The target was the type III secretion chaperone SycN from Comamonadaceae.

Target sequence: MADLQQALAEWGATMEMPDLRLGPDGTMQLRFAQTGALLGVAQQDNDTVVHHAVPLAHGSAELVLRAMRQAAQVADPAQAVQVGLRSTTEGDWLVLGARIPQSELSAERMQQTVRFLHQWLAQLPANTA

Starting minibinder sequence: SIYDLIEEAADYIKNEKNKELFIRILKELVELGDEEFLEKILKAILEDPEKREQYLGFAPLPGVVSDDDDIYKITIN

This is the structural model for those sequences.
Amino acid sequence: MADLQQALAEWGATMEMPDLRLGPDGTMQLRFAQTGALLGVAQQDNDTVVHHAVPLAHGSAELVLRAMRQAAQVADPAQAVQVGLRSTTEGDWLVLGARIPQSELSAERMQQTVRFLHQWLAQLPANTA
Amino acid sequence: SIYDLIEEAADYIKNEKNKELFIRILKELVELGDEEFLEKILKAILEDPEKREQYLGFAPLPGVVSDDDDIYKITIN
Repeated sequence: MADLQQALAEWGATMEMPDLRLGPDGTMQLRFAQTGALLGVAQQDNDTVVHHAVPLAHGSAELVLRAMRQAAQVADPAQAVQVGLRSTTEGDWLVLGARIPQSELSAERMQQTVRFLHQWLAQLPANTA
Repeated sequence: SIYDLIEEAADYIKNEKNKELFIRILKELVELGDEEFLEKILKAILEDPEKREQYLGFAPLPGVVSDDDDIYKITIN
């Protein structure tokens, strides 16, 4: 399964969302109303990029520092997490991204990558002195 | 100075709102006292396109967290 649209549809079916689709610009984004967090996918070059974004309205510069430090510790490029900052009319965001090579793309790999980003964020040392 | 490095790294950010956010956040990180780590990261951004992409987040966000693009959004309650 090397087609992002097919992998997305299969992944969506496992969550009872069988109509997940890429938009006209080749991207798709889920917004979680309870937390304000975002989860989405896009194609860039020959890779699929999965992203998870959280609002900085409740975060601090310290959260950004911890994310940058954790990203800097990763030696294996296959486990690299990209860290970004974005400002939109909805507010400021800390954005985490991970790449799936086209040859490895599947609904299963997409689910694994989503869980990886979620766990990666949860492992940041919030409130540690 | 570390502030000069922040400005130099920020010049790679074309979106003005994202640039302002980057500068503001990194200046706050300087005030938290982690200058040695920040200098290392900023120099990596200036020297290495791969690190630049990693820390400025150009690759994971082609129009996904942006006011400028149409994206397909679904809200989950």

All structures and effects on binding were predicted by computer, not measured.

## Variant 1: F58L

Phe58, in helix 4 of the binder, made only marginal contact with target Arg86. Its replacement by leucine was favored by the calculation, and the variant became the parent, the design on which further changes were made. Leu58 packed against target Gln82, Val95 and Gly97, and the binder backbone at positions 58 and 59 hydrogen-bonded to target Arg86. The smaller, aliphatic side chain probably fitted this face of the target's sheet better than a rigid ring did.

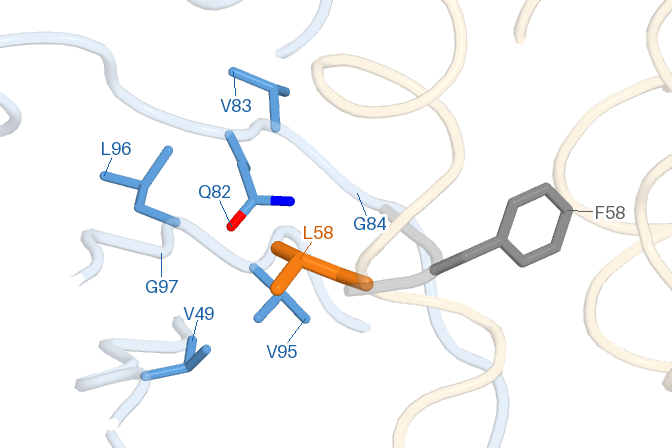
F58L beside target Gln82, Val95 and Gly97, with the old side chain in gray, the new one in orange and target residues in blue. Only one of the repeated predictions is pictured each time, with dashes for its possible hydrogen bonds; a bond that most other predictions lack is treated as absent in the text.

## Variant 2: L21V and Y55M

Leu21, in binder helix 2, lay against target Leu85, Arg86, Ser87 and Asp92, while Tyr55, in helix 4, hydrogen-bonded to the backbone of target Met68 and Ala72. Computed binding went down sharply with the two changes, and the parent was kept. Val21 reached the same neighbors as leucine, and Met55 packed against target Ala71 and Ala72 without the hydrogen bonds. Looser packing by the shorter valine or loss of the aromatic ring could have been responsible.

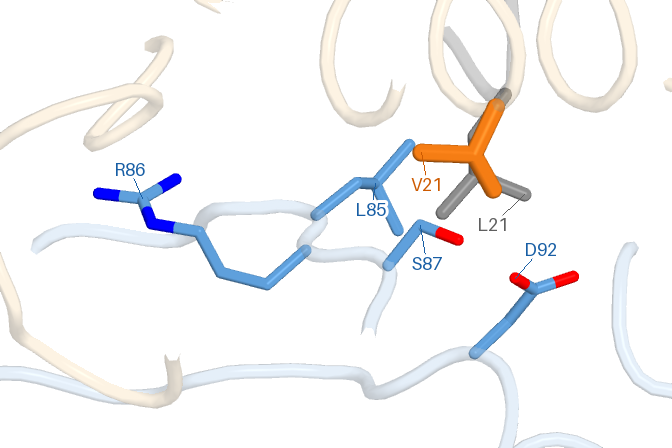
L21V with target Leu85, Arg86, Ser87 and Asp92.

## Variant 3: Y72L and T75I

In the binder's terminal strand, Tyr72 packed against target Arg21 and Met28 and paired with the backbone of Gln29, while Thr75 grazed target Arg31 and Ala33. The variant ranked higher and became the parent. Both new side chains contacted target Phe32, and position 72 left its former partners, suggesting that the strand had repositioned. Two aliphatic residues may have suited this hydrophobic patch, although their contributions were not separated.

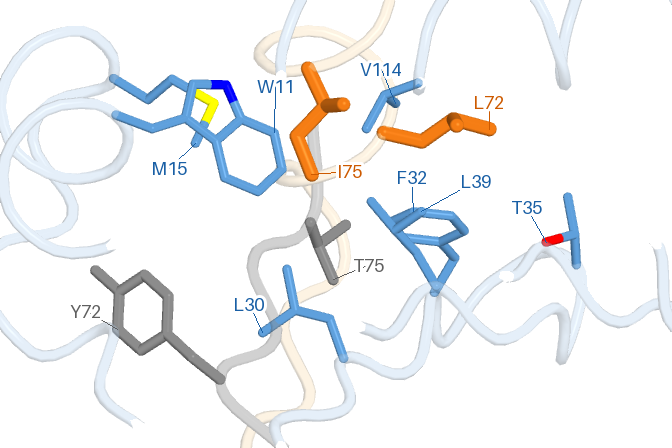
Y72L and T75I near target Leu30 and Phe32, with the old binder overlaid on the new pose.

## Variant 4: L29M and Q54Y

Leu29, in binder helix 2, contacted Ala61 and Leu65 of a target helix. Gln54, in helix 4, hydrogen-bonded to the target backbone at Ala71, Val81 and Val83. The predicted effect was negative, and neither change was retained. Met29 reached target Val64, Leu65 and Met68, whereas Tyr54 rested on target Ala80 without the glutamine's hydrogen bonds. Binder Tyr55 also lost its hold on target Met68, so weaker anchoring of helix 4 was a plausible cause.

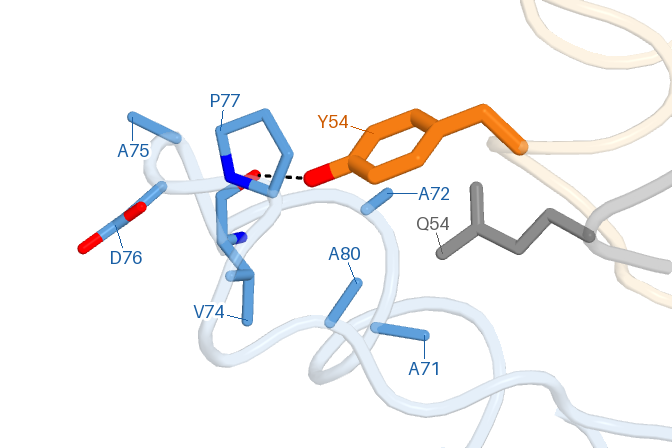
Q54Y with target Ala71, Ala72 and Ala80.

## Variant 5: L26I and L58Y

Leu26, in binder helix 2, had no consistent target contact, while binder Leu58 sat against target Gln82, Val95, Leu96 and Gly97. This pair was strongly disfavored by the calculation and was dropped. Ile26 gained a contact with target Met68. Tyr58 lay against target Gly84 and Leu85 and hydrogen-bonded to the Leu85 backbone. Like phenylalanine, tyrosine appeared too bulky for the site that leucine occupied, though a cost from L26I could not be excluded.

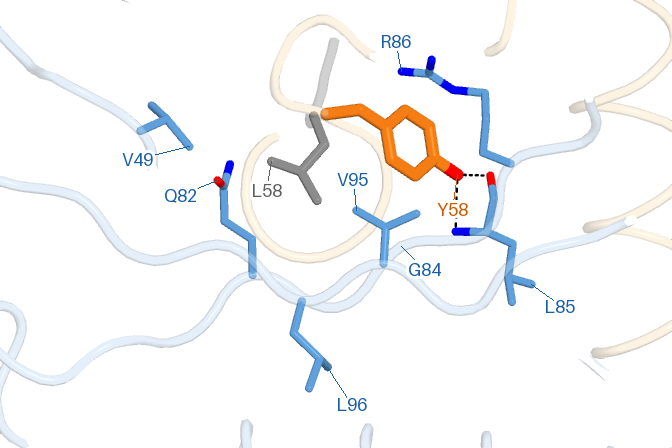
L58Y with target Gln82, Gly84, Leu85 and Val95.

## Variant 6: L58V

Binder Leu58, with the same contacts on the target's sheet, was next changed alone to valine. The variant ranked far lower, and leucine stayed. Val58 touched target Gln82, Gly84 and Val95 and made a backbone hydrogen bond to Arg86, but did not reach Leu96 or Gly97. Hydrophobicity alone thus seemed insufficient. Valine is shorter and branches closer to the backbone, which probably suited both the site and the binder's helix less well.

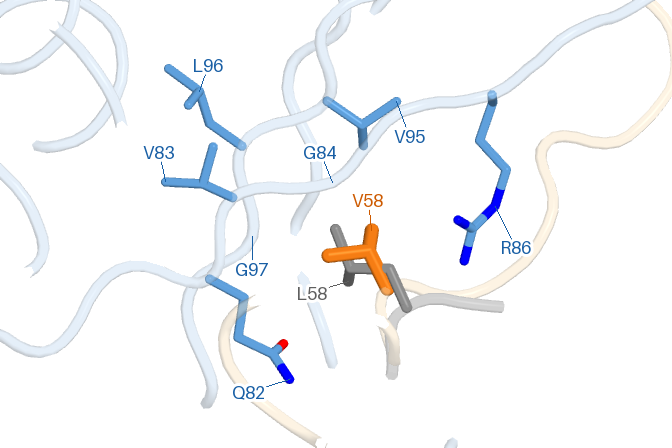
L58V with target Gln82, Gly84, Val95, Leu96 and Gly97.

## Variant 7: L61S and V65N

In the binder loop after helix 4, Leu61 lightly touched target Arg86, and Val65 brushed target Gln29. Making both polar had a large negative predicted effect, and the parent stood. Ser61 only grazed target Ala42, and Asn65 found no stable partner. The binder shifted on the target, and its Leu58 lost contact with target Gly97. The two hydrophobic residues may have helped position the loop despite their sparse direct contacts.

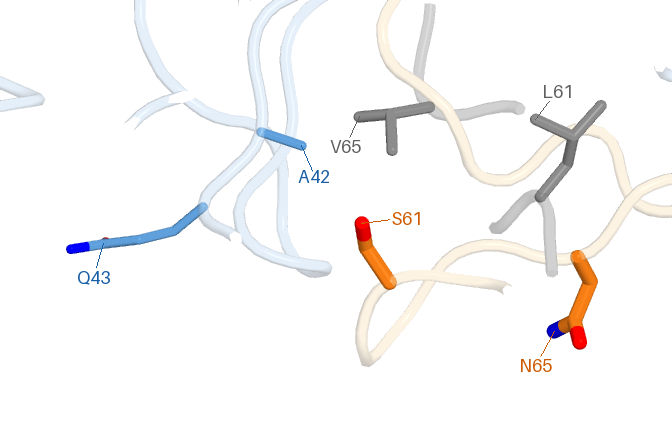
L61S and V65N with target Ala42 and Gln43, the old binder overlaid on the new pose.

## Variant 8: L61M and V65Y

The same loop residues, at the fringes of target Arg86 and Gln29, were changed to methionine and tyrosine. Computed binding again went down steeply, and the changes were discarded. Met61 packed against target Arg86, Trp93 and Val95, and Tyr65 hydrogen-bonded to target Asp25. However, binder Leu58 lost target Gly97, and binder Ala59 lost its backbone hydrogen bond to Arg86. The new loop contacts may have come at the expense of the seating of helix 4.

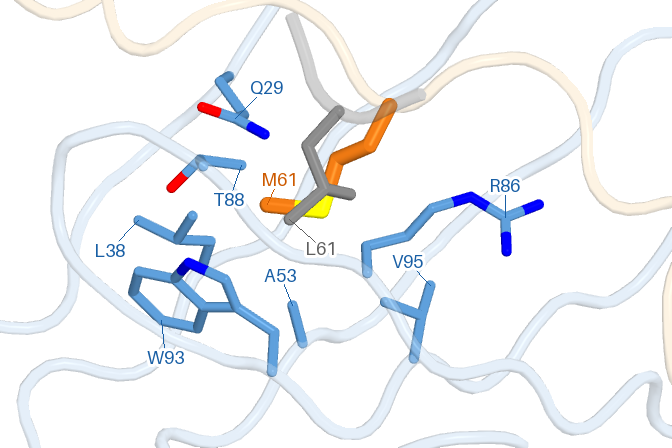
L61M with target Arg86, Trp93 and Val95.

## Variant 9: D69N

Asp69, in an acidic stretch of the binder loop, had no persistent contact with the target. Its neutral counterpart ranked lower and was not carried forward. Asn69 made no lasting contact either, so the contacts did not explain the result.

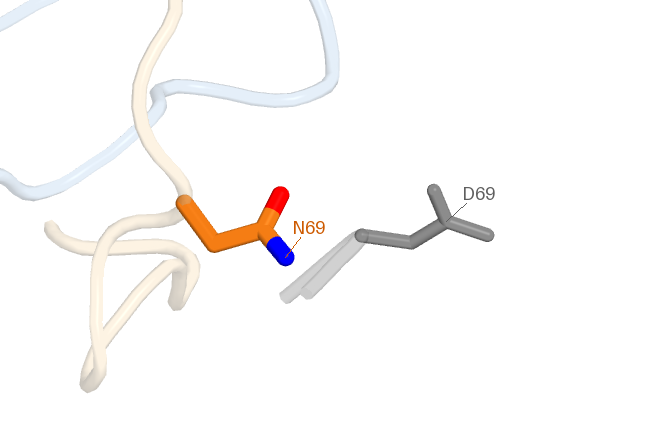
D69N with the old binder overlaid on the new pose and no target residue close enough to draw.

## Variant 10: F22L and E28M

In binder helix 2, Phe22 made slight contact with target Leu85, and Glu28 rested on target Ala61. The calculation strongly disfavored the double change, leaving the parent in place. The complex could not be modelled with confidence, so no new contacts were assigned. Phe22 might have supported the binder's own fold, but either change could have caused the loss.

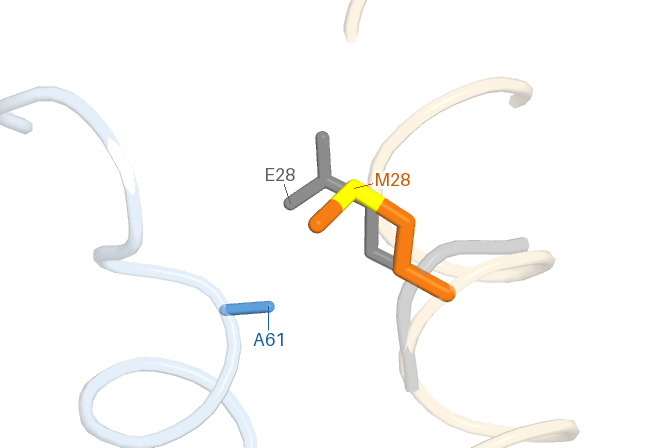
E28M with target Ala61.

## Variant 11: E28D and F37G

Binder Glu28 contacted target Ala61, and Phe37, in binder helix 3, covered Leu65, Met68, Arg69 and Ala72 of the target helix. The variant ranked far below the parent and was set aside. Asp28 and Gly37 kept only glancing contacts with Ala61 and Arg69, respectively. The binder moved, and its Leu58 came away from target Gln82, Val95 and Gly97. Removing the ring probably left a packing gap, and glycine may have destabilized helix 3, although E28D could also have contributed.

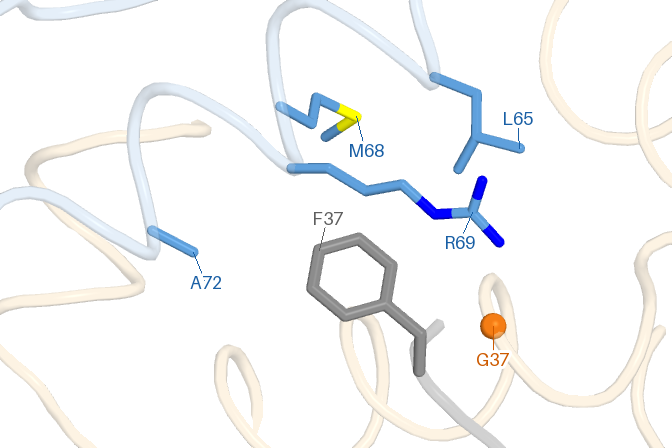
F37G with target Leu65, Met68, Arg69 and Ala72.

## Variant 12: I76Y

Ile76, near the end of the binder strand, had no consistent target partner in this parent. The predicted effect of tyrosine was probably negative, and isoleucine was retained. Tyr76 only skimmed target Phe32 and Ala33, suggesting that the larger ring added little useful packing.

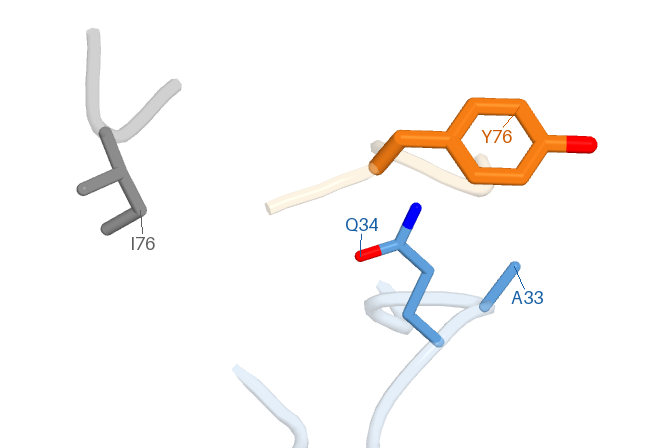
I76Y near target Ala33 and Gln34, with the old binder overlaid on the new pose.

## Variant 13: I71T and L72Y

Ile71, just before the binder strand, scarcely reached target Leu30, while binder Leu72 packed against target Phe32. Computed binding went up with the two changes, and this variant became the parent. Thr71 hydrogen-bonded to target Asp25 and Thr27. The restored Tyr72 packed against target Arg21, Leu22 and Met28 and hydrogen-bonded to Arg21 and the Asp19 backbone.

Backbone pairing also formed from binder Asp70, Tyr72 and Ile74 to target Asp25, Thr27 and Gln29. Together, the changes appeared to align the strand along the edge of the target's sheet, where a threonine hydroxyl could make bonds unavailable to isoleucine.

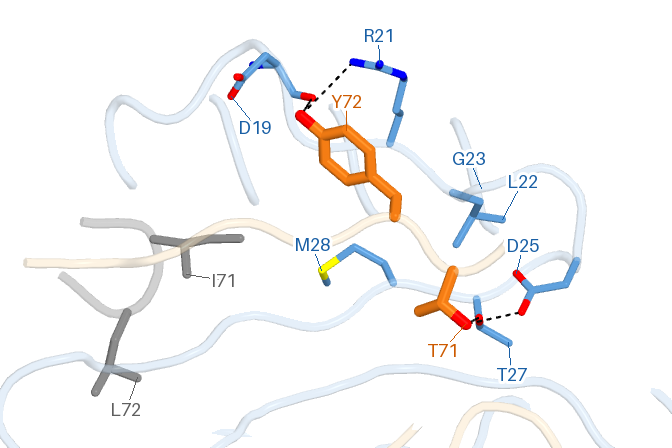
I71T and L72Y with target Arg21, Asp25, Thr27 and Met28, the old binder overlaid on the new pose.

## Variant 14: I76Y

In the new parent, binder Ile76 packed against target Phe32 and paired with the backbone of Arg31 and Ala33. Tyrosine was disfavored by the calculation and was not kept. Tyr76 touched only Ala33, its backbone pairing was lost, and the binder's placement changed. Isoleucine, a β-branched residue well suited to strands, probably held this end against the target more effectively.

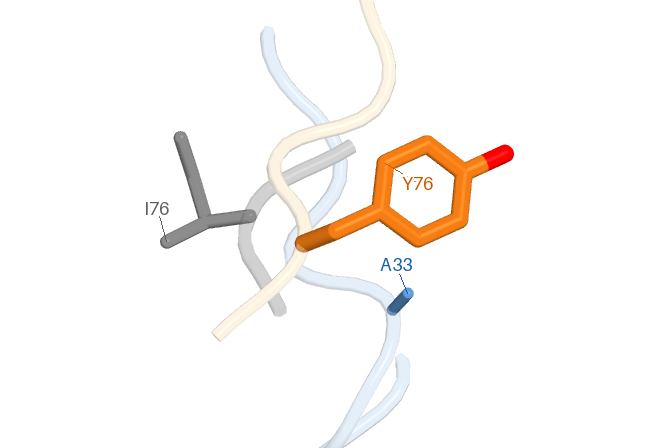
I76Y beside target Ala33, with the old binder overlaid on the new pose.

## Variant 15: P60N and I75T

Pro60, at the end of binder helix 4, had no stable target contact, and binder Ile75 lightly touched target Arg31 and Ala33. The predicted effect was positive, and both changes were carried forward. Asn60 just reached target Arg86, and the restored Thr75 packed against Ala33. Binder Leu58 lost target Gly97 but gained Val83, Gly84 and a backbone hydrogen bond to Arg86. Removing proline's backbone constraint may have let helix 4 settle onto the sheet, though neither change was tested alone.

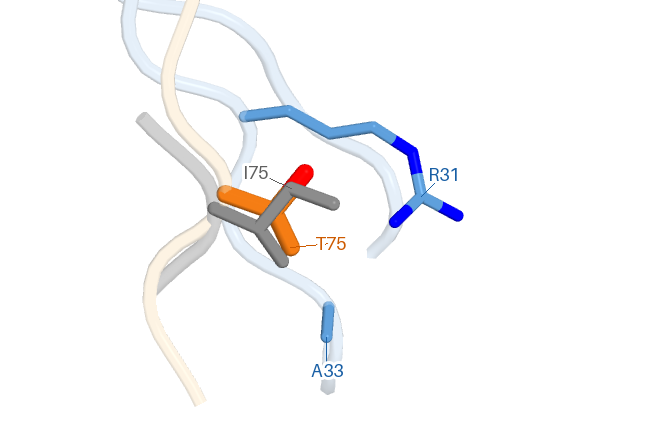
I75T with target Arg31 and Ala33.

## Variant 16: E28W and L61S

Binder Glu28 now only grazed target Ala61, whereas binder Leu61 packed against target Ala42, Gln44 and Val49. The variant ranked lower, and the parent was retained. Trp28 packed against Ala61. Ser61 kept a backbone hydrogen bond to target Arg86 and added a bond to Gln44, but lost the leucine's packing. The polar contact may not have repaid that loss, although a cost from the bulky tryptophan was also possible.

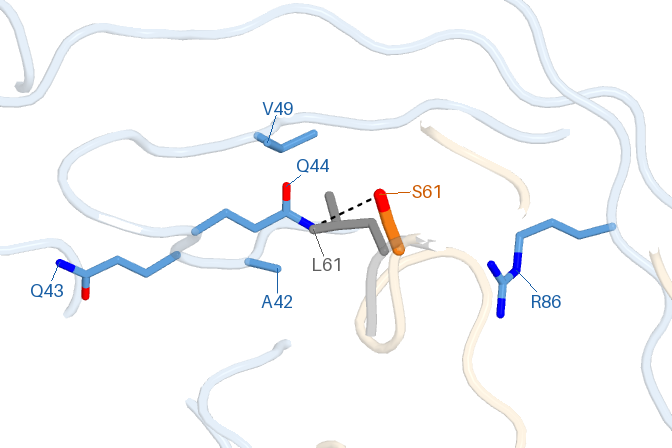
L61S with target Ala42, Gln44, Val49 and Arg86.

## Variant 17: Y55W

Binder Tyr55 packed against target Met68 and Ala71 and hydrogen-bonded to the backbone of Met68 and Ala72. Computed binding was essentially unchanged with tryptophan, and tyrosine stayed. Trp55 lacked the hydrogen bonds but covered target Met68, Ala71, Ala72 and Val83. Broader aromatic packing apparently compensated, suggesting that those bonds were replaceable.

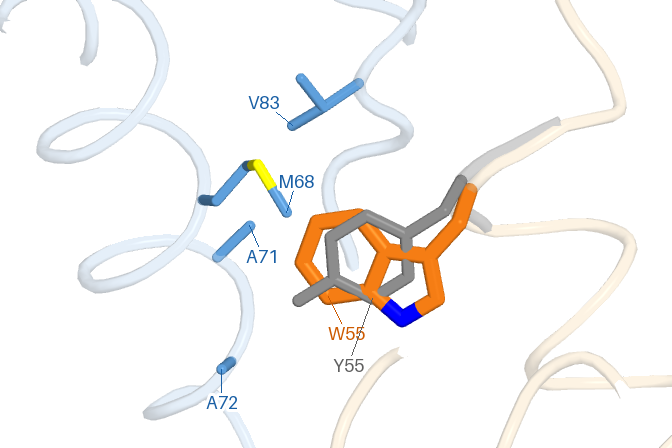
Y55W with target Met68, Ala71, Ala72 and Val83.

## Variant 18: K17S and Y72L

Lys17, in binder helix 2, brushed target Ser87. Binder Tyr72 packed against target Arg21, Leu22 and Met28 and paired with the backbone of Thr27 and Gln29. The variant ranked about level with the parent and was not adopted. Ser17 remained peripheral, and Leu72 kept the contacts with Arg21, Met28 and Gln29. Binder Asp70 and Thr71 lost hydrogen bonds, but binder Glu53 gained a salt bridge to target Arg99, and binder Asp68 was no longer near the like-charged target Asp25. These gains and losses may have cancelled.

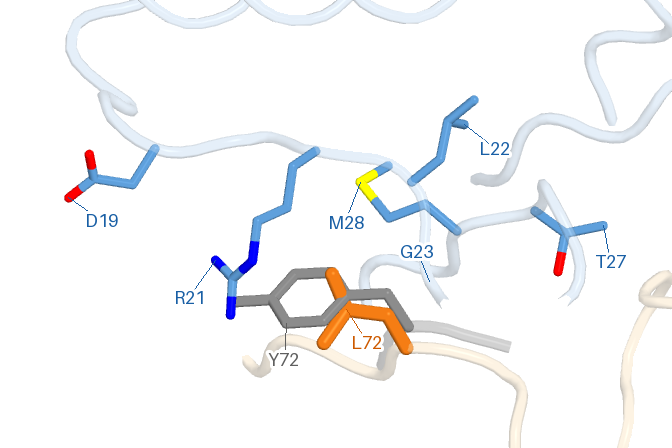
Y72L with target Arg21, Leu22, Thr27 and Met28.

## Final design and target preferences

Variant 15 was the best design overall, with computed binding far above that of the start. Its net changes were F58L, P60N and I71T, since positions 72 and 75 had returned to their starting residues.

Final sequence: SIYDLIEEAADYIKNEKNKELFIRILKELVELGDEEFLEKILKAILEDPEKREQYLGLANLPGVVSDDDDTYKITIN

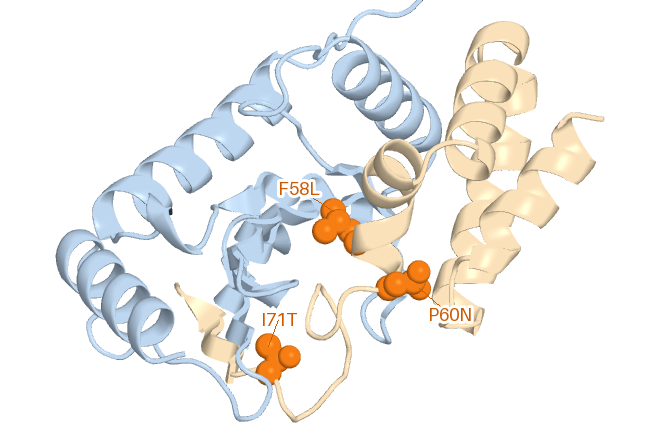
The final complex, with the target in pale blue, the binder in pale orange and side chains that differ from the start as orange spheres.

The final interface was confidently predicted and spanned three regions. On the target's sheet, the predictions most clearly favored leucine at binder position 58, over both shorter and aromatic residues. Hydrophobic Leu21, Leu61 and Val65 of the binder also packed on the sheet, and target Arg86 hydrogen-bonded to the backbone of helix 4 and the following loop. Asparagine was favored over proline at position 60 when paired with Thr75.

Against the target helix from Ala61 to Ala72, the favored designs placed aliphatic Ile25 and Leu29, aromatic Phe37, hydrogen-bonding Gln54, and a ring at position 55, where tyrosine and tryptophan ranked alike. Along the edge of the target's sheet, the predictions favored a backbone-paired binder strand, with small, polar Thr71 leading into it, tyrosine or possibly leucine at 72, and isoleucine at 74 and 76.

Single changes argued against valine at binder position 58, tyrosine at 76 and asparagine in place of Asp69. Paired changes argued, less specifically, against shrinking Leu21, removing the rings at 22, 37 or 55, replacing Gln54, or making positions 61 and 65 polar. New contacts were generally not favored when they came with the loss of existing packing or backbone hydrogen bonds around helix 4.